# Nanobody design review: the DUF1934 domain-containing protein from Gorillibacterium

Target sequence: MNNKNKVKLTLNSCSNEETICLTYLADRYVKGVNQYFRYTEVEGTGRTVTLLKVGPEEIRVIRQGDIESEQTFAVGEFRPGFYRTEQGTLQLSTQTSLVSVHLEEGLGTVEWAYEMHLAGEFVGKYQLAVLIEEAGLC

Starting nanobody, numbered sequentially along the chain: QVQLQESGGGLVQPGGSLRLSCIASGRTSLLDVMGWFRQVPGKERTFVSGIILATGKTYYVNSVKGRFTISRDRAKNTVYLQMNSLKPEDTAVYYCAAMDFLFPKLYWGQGTQVTVSS

Predicted complex (target, then binder):
Amino acid sequence: MNNKNKVKLTLNSCSNEETICLTYLADRYVKGVNQYFRYTEVEGTGRTVTLLKVGPEEIRVIRQGDIESEQTFAVGEFRPGFYRTEQGTLQLSTQTSLVSVHLEEGLGTVEWAYEMHLAGEFVGKYQLAVLIEEAGLC
Amino acid sequence: QVQLQESGGGLVQPGGSLRLSCIASGRTSLLDVMGWFRQVPGKERTFVSGIILATGKTYYVNSVKGRFTISRDRAKNTVYLQMNSLKPEDTAVYYCAAMDFLFPKLYWGQGTQVTVSS
Repeated sequence: MNNKNKVKLTLNSCSNEETICLTYLADRYVKGVNQYFRYTEVEGTGRTVTLLKVGPEEIRVIRQGDIESEQTFAVGEFRPGFYRTEQGTLQLSTQTSLVSVHLEEGLGTVEWAYEMHLAGEFVGKYQLAVLIEEAGLC
Repeated sequence: QVQLQESGGGLVQPGGSLRLSCIASGRTSLLDVMGWFRQVPGKERTFVSGIILATGKTYYVNSVKGRFTISRDRAKNTVYLQMNSLKPEDTAVYYCAAMDFLFPKLYWGQGTQVTVSS
């Protein structure tokens, strides 16, 4: 199943005692040690293509379209990122405490935890989990 | 999704006061910061004030420090901007803004007009 190019992503998080569950159909491909998942977020008339790059110790999230942003999550590292709007670009940086990748042939779980900083100021702590399953099976 | 609704704008004389409100609805538990921007016709929207919802820490552009106060009521999902000692140069459309930082997303209100003139 190493070239299966359609998967279902289920994103779960817990923030402020609320659980969020979002599901996307994604294109999957592999390049070297990294696995890539590309999906589209639609909200009203806006469309954003999101690329989730999953490495052994690093997650990178790149969004292009209605939302333009980039965040990198590398364990034990403070990494710069951004969120671009028509009104300007926000500097969003991450300090990552956990990256856990358990994938067999591109299926399984990916989890990461981090602190977010807006222009150098701590804003909050977050944890995300992604379940990756075969798509299109009814 | 999150929706923001401003209110409280209007016409006021120089030296007067107004209190703006912004009510958030939808998935508001995701919001980490809220704040205010303003826009004069033909110019870019600029930052006025912000507040971190969890801690209550506040931020202001220099031109409004000492005159404007941002506050929050977390139970009502509302932020306020108390604007005192208003000047003609404060005339603008004031926009509420909010952001979650999960997979981050910025939300905007539709704006409320503030006019300071004799």

All structures and binding effects here were computed rather than measured, so they are at best informed guesses.

## 1. p.Tyr59Asn

The binder's Tyr59, in CDR2, lay against target Glu121 and hydrogen-bonded to it. Asparagine was predicted to leave binding about the same, and the starting design remained the parent sequence. Asn59 made no lasting contact with the target, suggesting that the tyrosine had contributed little.

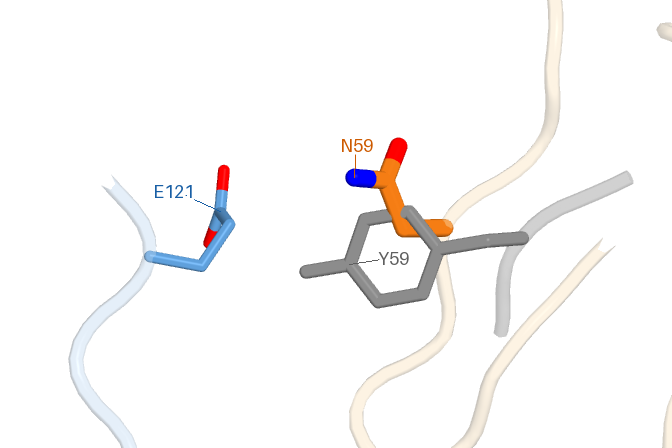
p.Tyr59Asn near target Glu121, with the old side chain gray, the new one orange and the target blue. Here and below, any dashes link polar atoms that lie close in one sampled model; the discussion ignores those that don't recur across predictions.

## 2. p.Ser29Gly

In CDR1, Ser29 touched and hydrogen-bonded to target Glu18, and made a backbone hydrogen bond to Asn16. The glycine mutant was expected to bind about equally well and was not kept. Gly29 only grazed the target, but binder Arg27 gained a salt bridge to Glu18 and a hydrogen bond to the Thr19 backbone, which may have compensated.

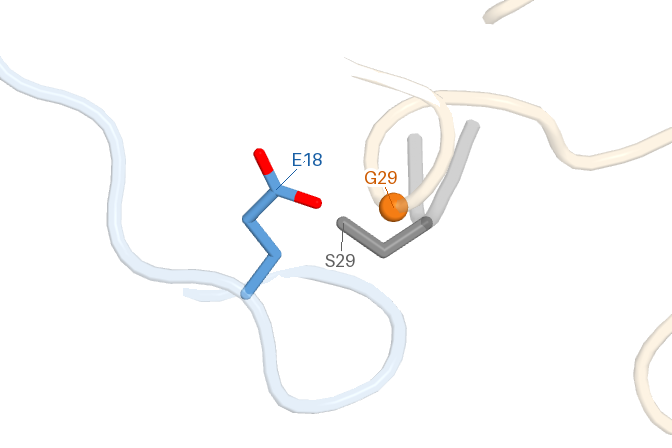
p.Ser29Gly beside target Glu18.

## 3. p.Phe101Val

Phe101, in CDR3, nestled among target Leu92, Met116, Leu118, Val123 and Tyr126. Valine was predicted to diminish binding, so the parent sequence stood. The nanobody shifted, leaving Val101 against target Ser15, Ile20 and Tyr126, with a backbone hydrogen bond to Ser13, while CDR2 lost its polar links to Glu121. Valine was probably too small to span the hydrophobic patch.

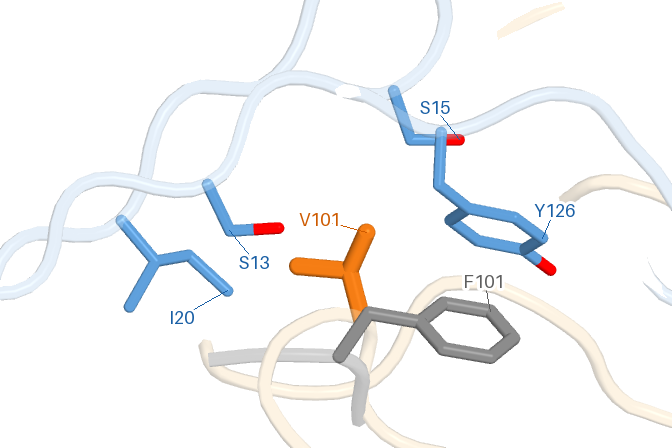
p.Phe101Val with target Ser13, Ser15, Ile20 and Tyr126, the old binder overlaid on the new pose.

## 4. p.Lys105Phe

Lys105 of CDR3 formed a salt bridge with target Glu43 and rested on Ile67. The phenylalanine mutant was expected to be a weaker binder and was dropped. Phe105 still reached Ile67, but the salt bridge was gone, and binder Phe103 traded target Leu11, Val61 and Leu128 for Leu22. Hydrophobic contact apparently could not replace the charge pair.

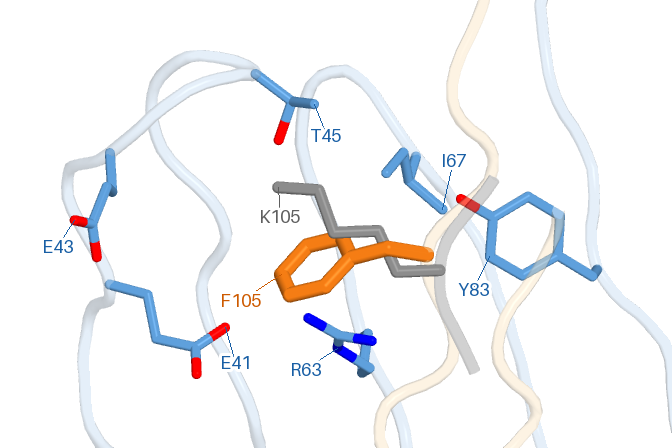
p.Lys105Phe near target Glu43, Arg63, Ile67 and Tyr83.

## 5. p.Ser29His

This substitution replaced the CDR1 serine that hydrogen-bonded to target Asn16 and Glu18. Predicted binding hardly moved, and serine stayed. His29 leaned on Glu18 without either bond, and binder Phe103 lost its backbone hydrogen bond to target Arg63. Together with the glycine mutant, this suggested a tolerant position.

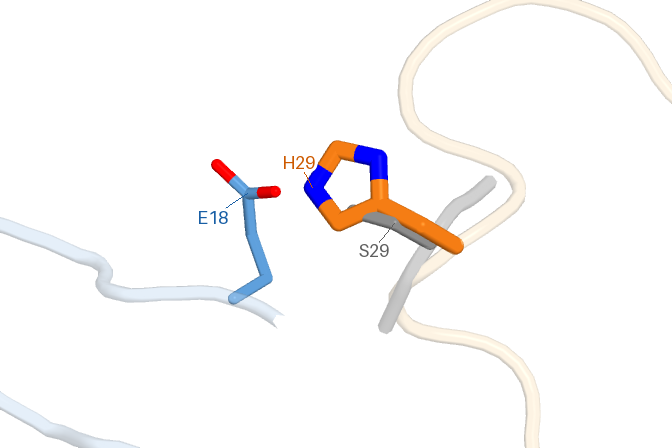
p.Ser29His beside target Glu18.

## 6. p.Leu102Met

Leu102, in CDR3, contacted target Ser13, Tyr126 and Leu128, with a backbone hydrogen bond to Tyr114. Methionine made no clear difference to predicted binding and was not adopted. Met102 lay against target Ser13 and Ser15, giving up the other contacts. A flexible hydrophobic side chain of similar size seemed an adequate replacement.

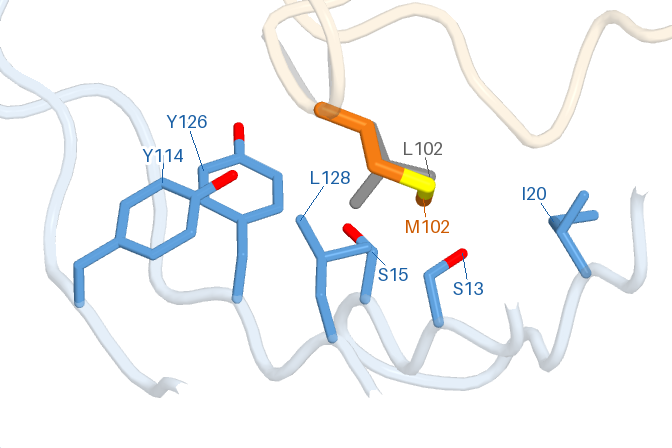
p.Leu102Met among target Ser13, Ser15, Tyr114, Tyr126 and Leu128.

## 7. p.Phe101His

Histidine replaced the CDR3 phenylalanine that covered the target's hydrophobic patch around Leu92, Met116 and Val123. The substitution was predicted to diminish binding, and Phe101 was retained. The pose moved, with His101 hydrogen-bonding to target Ser13 and touching Ser15 and Tyr126, while binder Met99 left target Tyr83. Taken with valine, this implied that the patch needed both bulk and hydrophobicity.

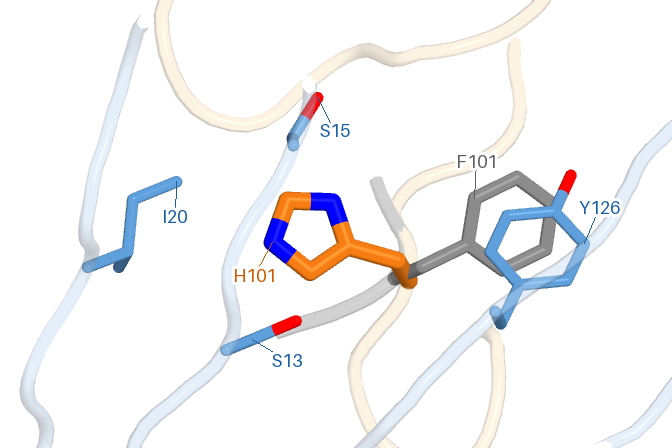
p.Phe101His with target Ser13, Ser15, Ile20 and Tyr126, the old binder overlaid on the new pose.

## 8. p.Ile52Asn

Ile52, in CDR2, only brushed target Phe122. The asparagine mutant was expected to bind much like the parent sequence, which stayed in place. Asn52 was similarly marginal, just reaching target Val123. Although some contacts elsewhere rearranged, this position probably had too little hold on the target to matter here.

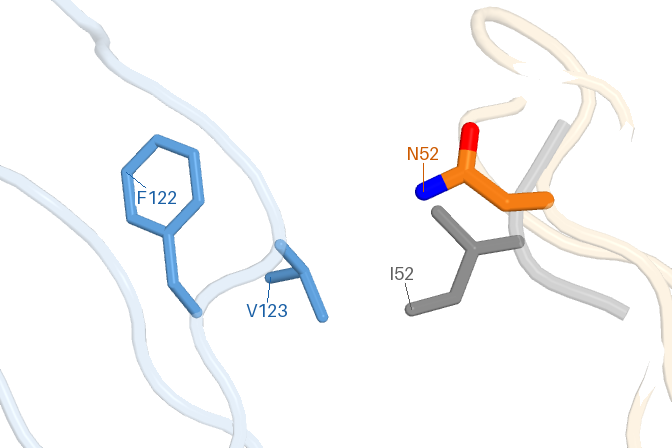
p.Ile52Asn near target Phe122 and Val123.

## 9. p.Lys105Glu

This substitution reversed the charge of binder Lys105, which paired with target Glu43 and touched Ile67. A weaker binder was expected, so lysine remained. Glu105 kept only the Ile67 contact, and binder Phe103 rearranged as it had with p.Lys105Phe. Both replacements removed the salt bridge, a plausible shared cause, and glutamate may also have repelled Glu43.

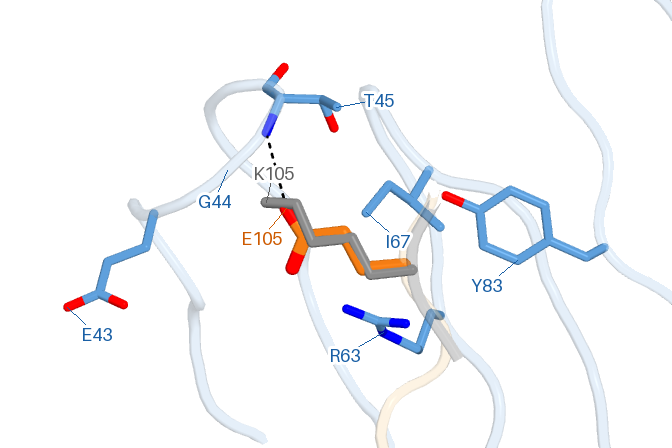
p.Lys105Glu near target Glu43, Arg63, Ile67 and Tyr83.

## 10. p.Leu102Asp

Aspartate took the place of the CDR3 leucine lying against target Ser13, Tyr126 and Leu128. It was predicted to diminish binding and was discarded. Asp102 hydrogen-bonded to Ser13 and still touched Tyr126, but lost Leu128, while binder Phe103 lost its backbone bond to target Arg63. Since methionine had also lost Leu128 without penalty, the likelier cost was placing a charge among hydrophobic neighbors.

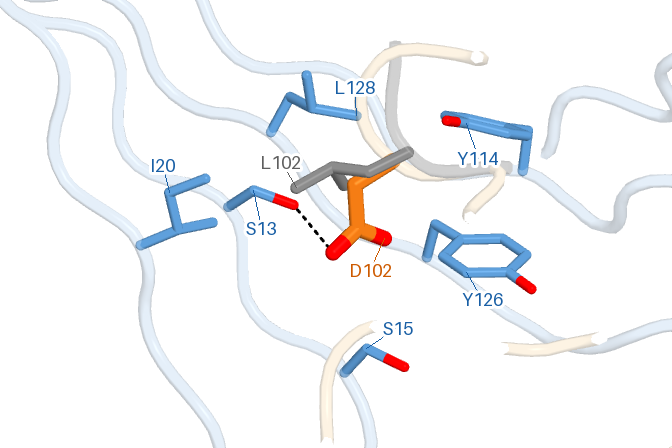
p.Leu102Asp among target Ser13, Tyr114, Tyr126 and Leu128.

## 11. p.Leu106Asp

Leu106, late in CDR3, rested on target Tyr83 and Thr85 and made a backbone hydrogen bond to Tyr83. Aspartate was predicted to boost binding, and this mutant became the parent sequence. Asp106 kept only the backbone bond. Binder Arg27 gained a salt bridge to target Glu18, which Leu30 now also touched, while Ser29 lost its bond to Glu18 and CDR2 lost its polar links to Glu121. These mixed changes did not clearly explain the gain.

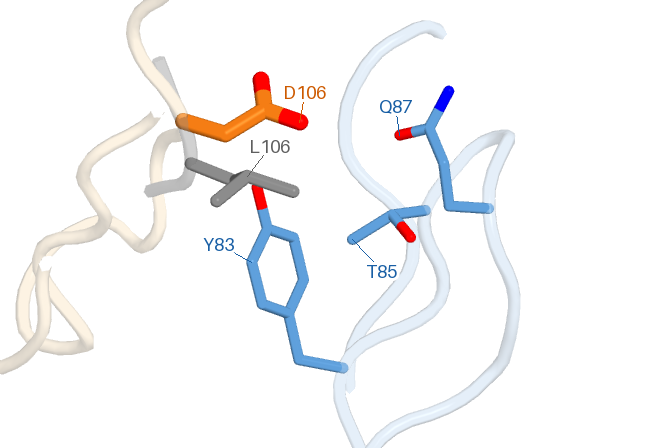
p.Leu106Asp beside target Tyr83, Thr85 and Gln87.

## 12. p.Asp106His

The binder's new Asp106 held target Tyr83 through a backbone hydrogen bond alone. With histidine there, the nanobody was expected to be a weaker binder, so aspartate was carried forward. His106 added packing and another hydrogen bond to Tyr83, but binder Phe101 lost contact with that ring, and Arg27 and Leu30 no longer nestled against target Glu18. Those losses may have outweighed the local gain.

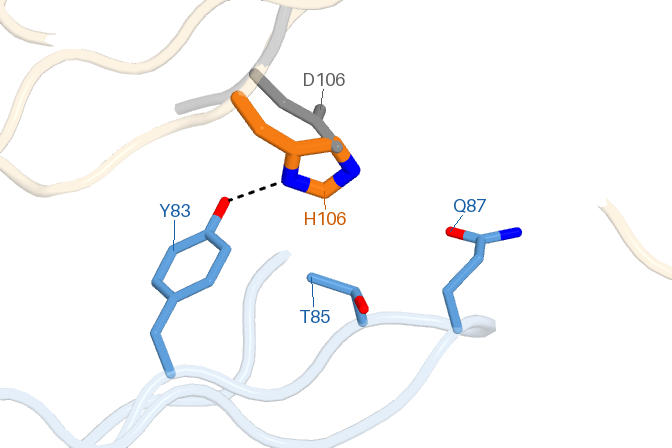
p.Asp106His beside target Tyr83, Thr85 and Gln87.

## 13. p.Phe103His

In the parent sequence, Phe103 of CDR3 now touched target Ile20 and Leu22, with a backbone hydrogen bond to Arg63. The histidine mutant was expected to be a stronger binder and was adopted. His103 stayed against Ile20 and hydrogen-bonded to target Ser13. Binder Leu102 took over the backbone bond to Arg63, and Thr55 reached target Phe122. A smaller, polar ring plausibly suited this partly polar site.

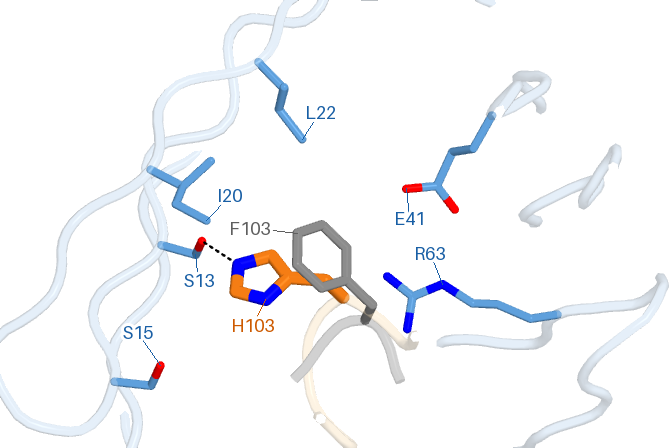
p.Phe103His among target Ser13, Ile20, Leu22 and Arg63.

## 14. p.Pro104Asn

Pro104, in CDR3, sat against target Arg63, Ile67 and Tyr83. This substitution was predicted to boost binding and joined the parent sequence. Asn104 kept the Arg63 and Ile67 contacts and hydrogen-bonded to target Ser69 and the Ile67 backbone. Binder Lys105 gained a backbone bond to Tyr83, and Met99 regained target Leu90. The amide probably helped by making bonds that proline could not, perhaps aided by a freer backbone.

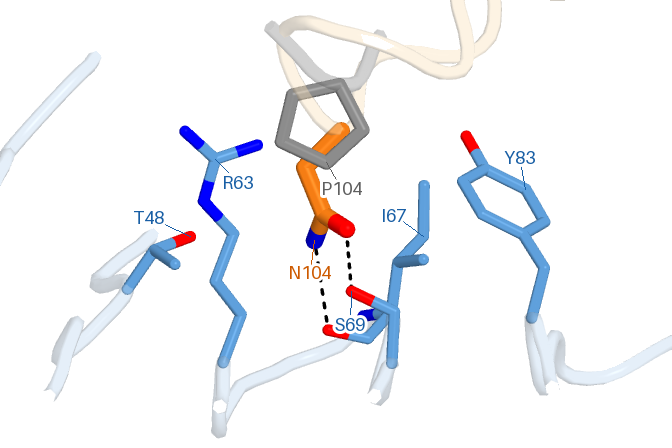
p.Pro104Asn among target Arg63, Ile67, Ser69 and Tyr83.

## 15. p.Asp106Lys

By this point, binder Asp106 lay against target Ile67 and Tyr83 and hydrogen-bonded to the latter. Lysine was predicted to diminish binding and was not kept. Lys106 gave up those contacts for a hydrogen bond to target Gln87. With leucine and histidine also less favored, a short acidic side chain seemed to fit best, though size and charge were not separated.

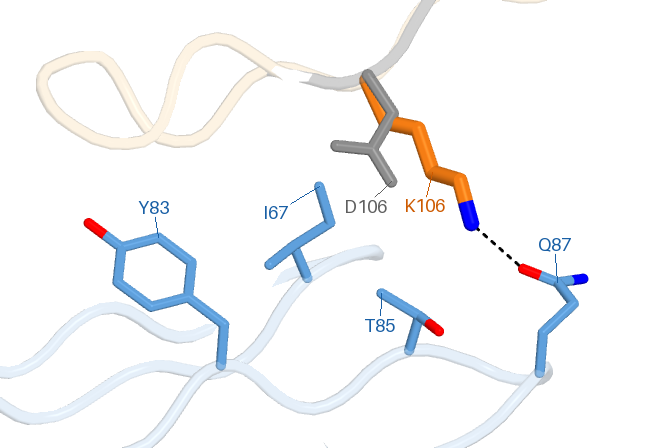
p.Asp106Lys near target Ile67, Tyr83, Thr85 and Gln87.

## The final design and what the target wants

The best design carried p.Phe103His + p.Pro104Asn + p.Leu106Asp: QVQLQESGGGLVQPGGSLRLSCIASGRTSLLDVMGWFRQVPGKERTFVSGIILATGKTYYVNSVKGRFTISRDRAKNTVYLQMNSLKPEDTAVYYCAAMDFLHNKDYWGQGTQVTVSS

It was expected to be a far stronger binder than the starting nanobody, and its interface was modelled with confidence.

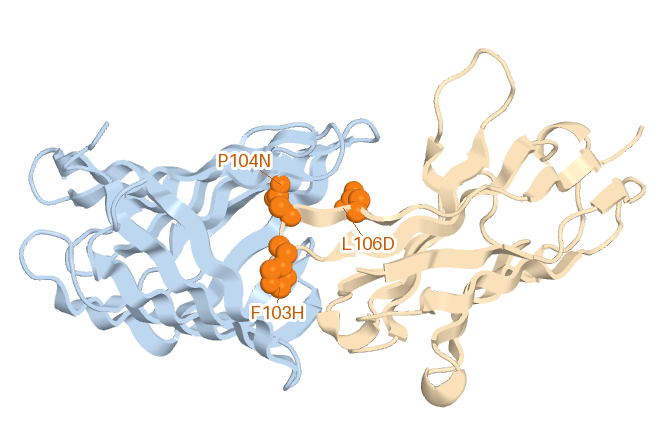
The final complex, with the target pale blue, the binder pale orange and the substituted side chains as orange spheres.

The predictions favored an interface carried by CDR3, with a hydrophobic anchor followed by polar residues. Binder position 101 needed a large hydrophobic side chain, with phenylalanine finally covering target Tyr83, Leu90, Leu92, Met116 and Val123, while position 102 accepted leucine or methionine. Further along the loop, the preferred residues were His103 for hydrogen bonding to target Ser13, Asn104 for Ser69 and the Ile67 backbone, Lys105 for the salt bridge to Glu43, and Asp106 beside Tyr83.

Binder positions 29, 52 and 59 tolerated the substitutions tried, although Ile52 touched target Leu118, Glu121 and Val123 in the final design and may have become less forgiving. The predictions argued against a small or polar residue at 101, a negative charge at 102, loss of the positive charge at 105, and leucine, histidine or lysine in place of Asp106.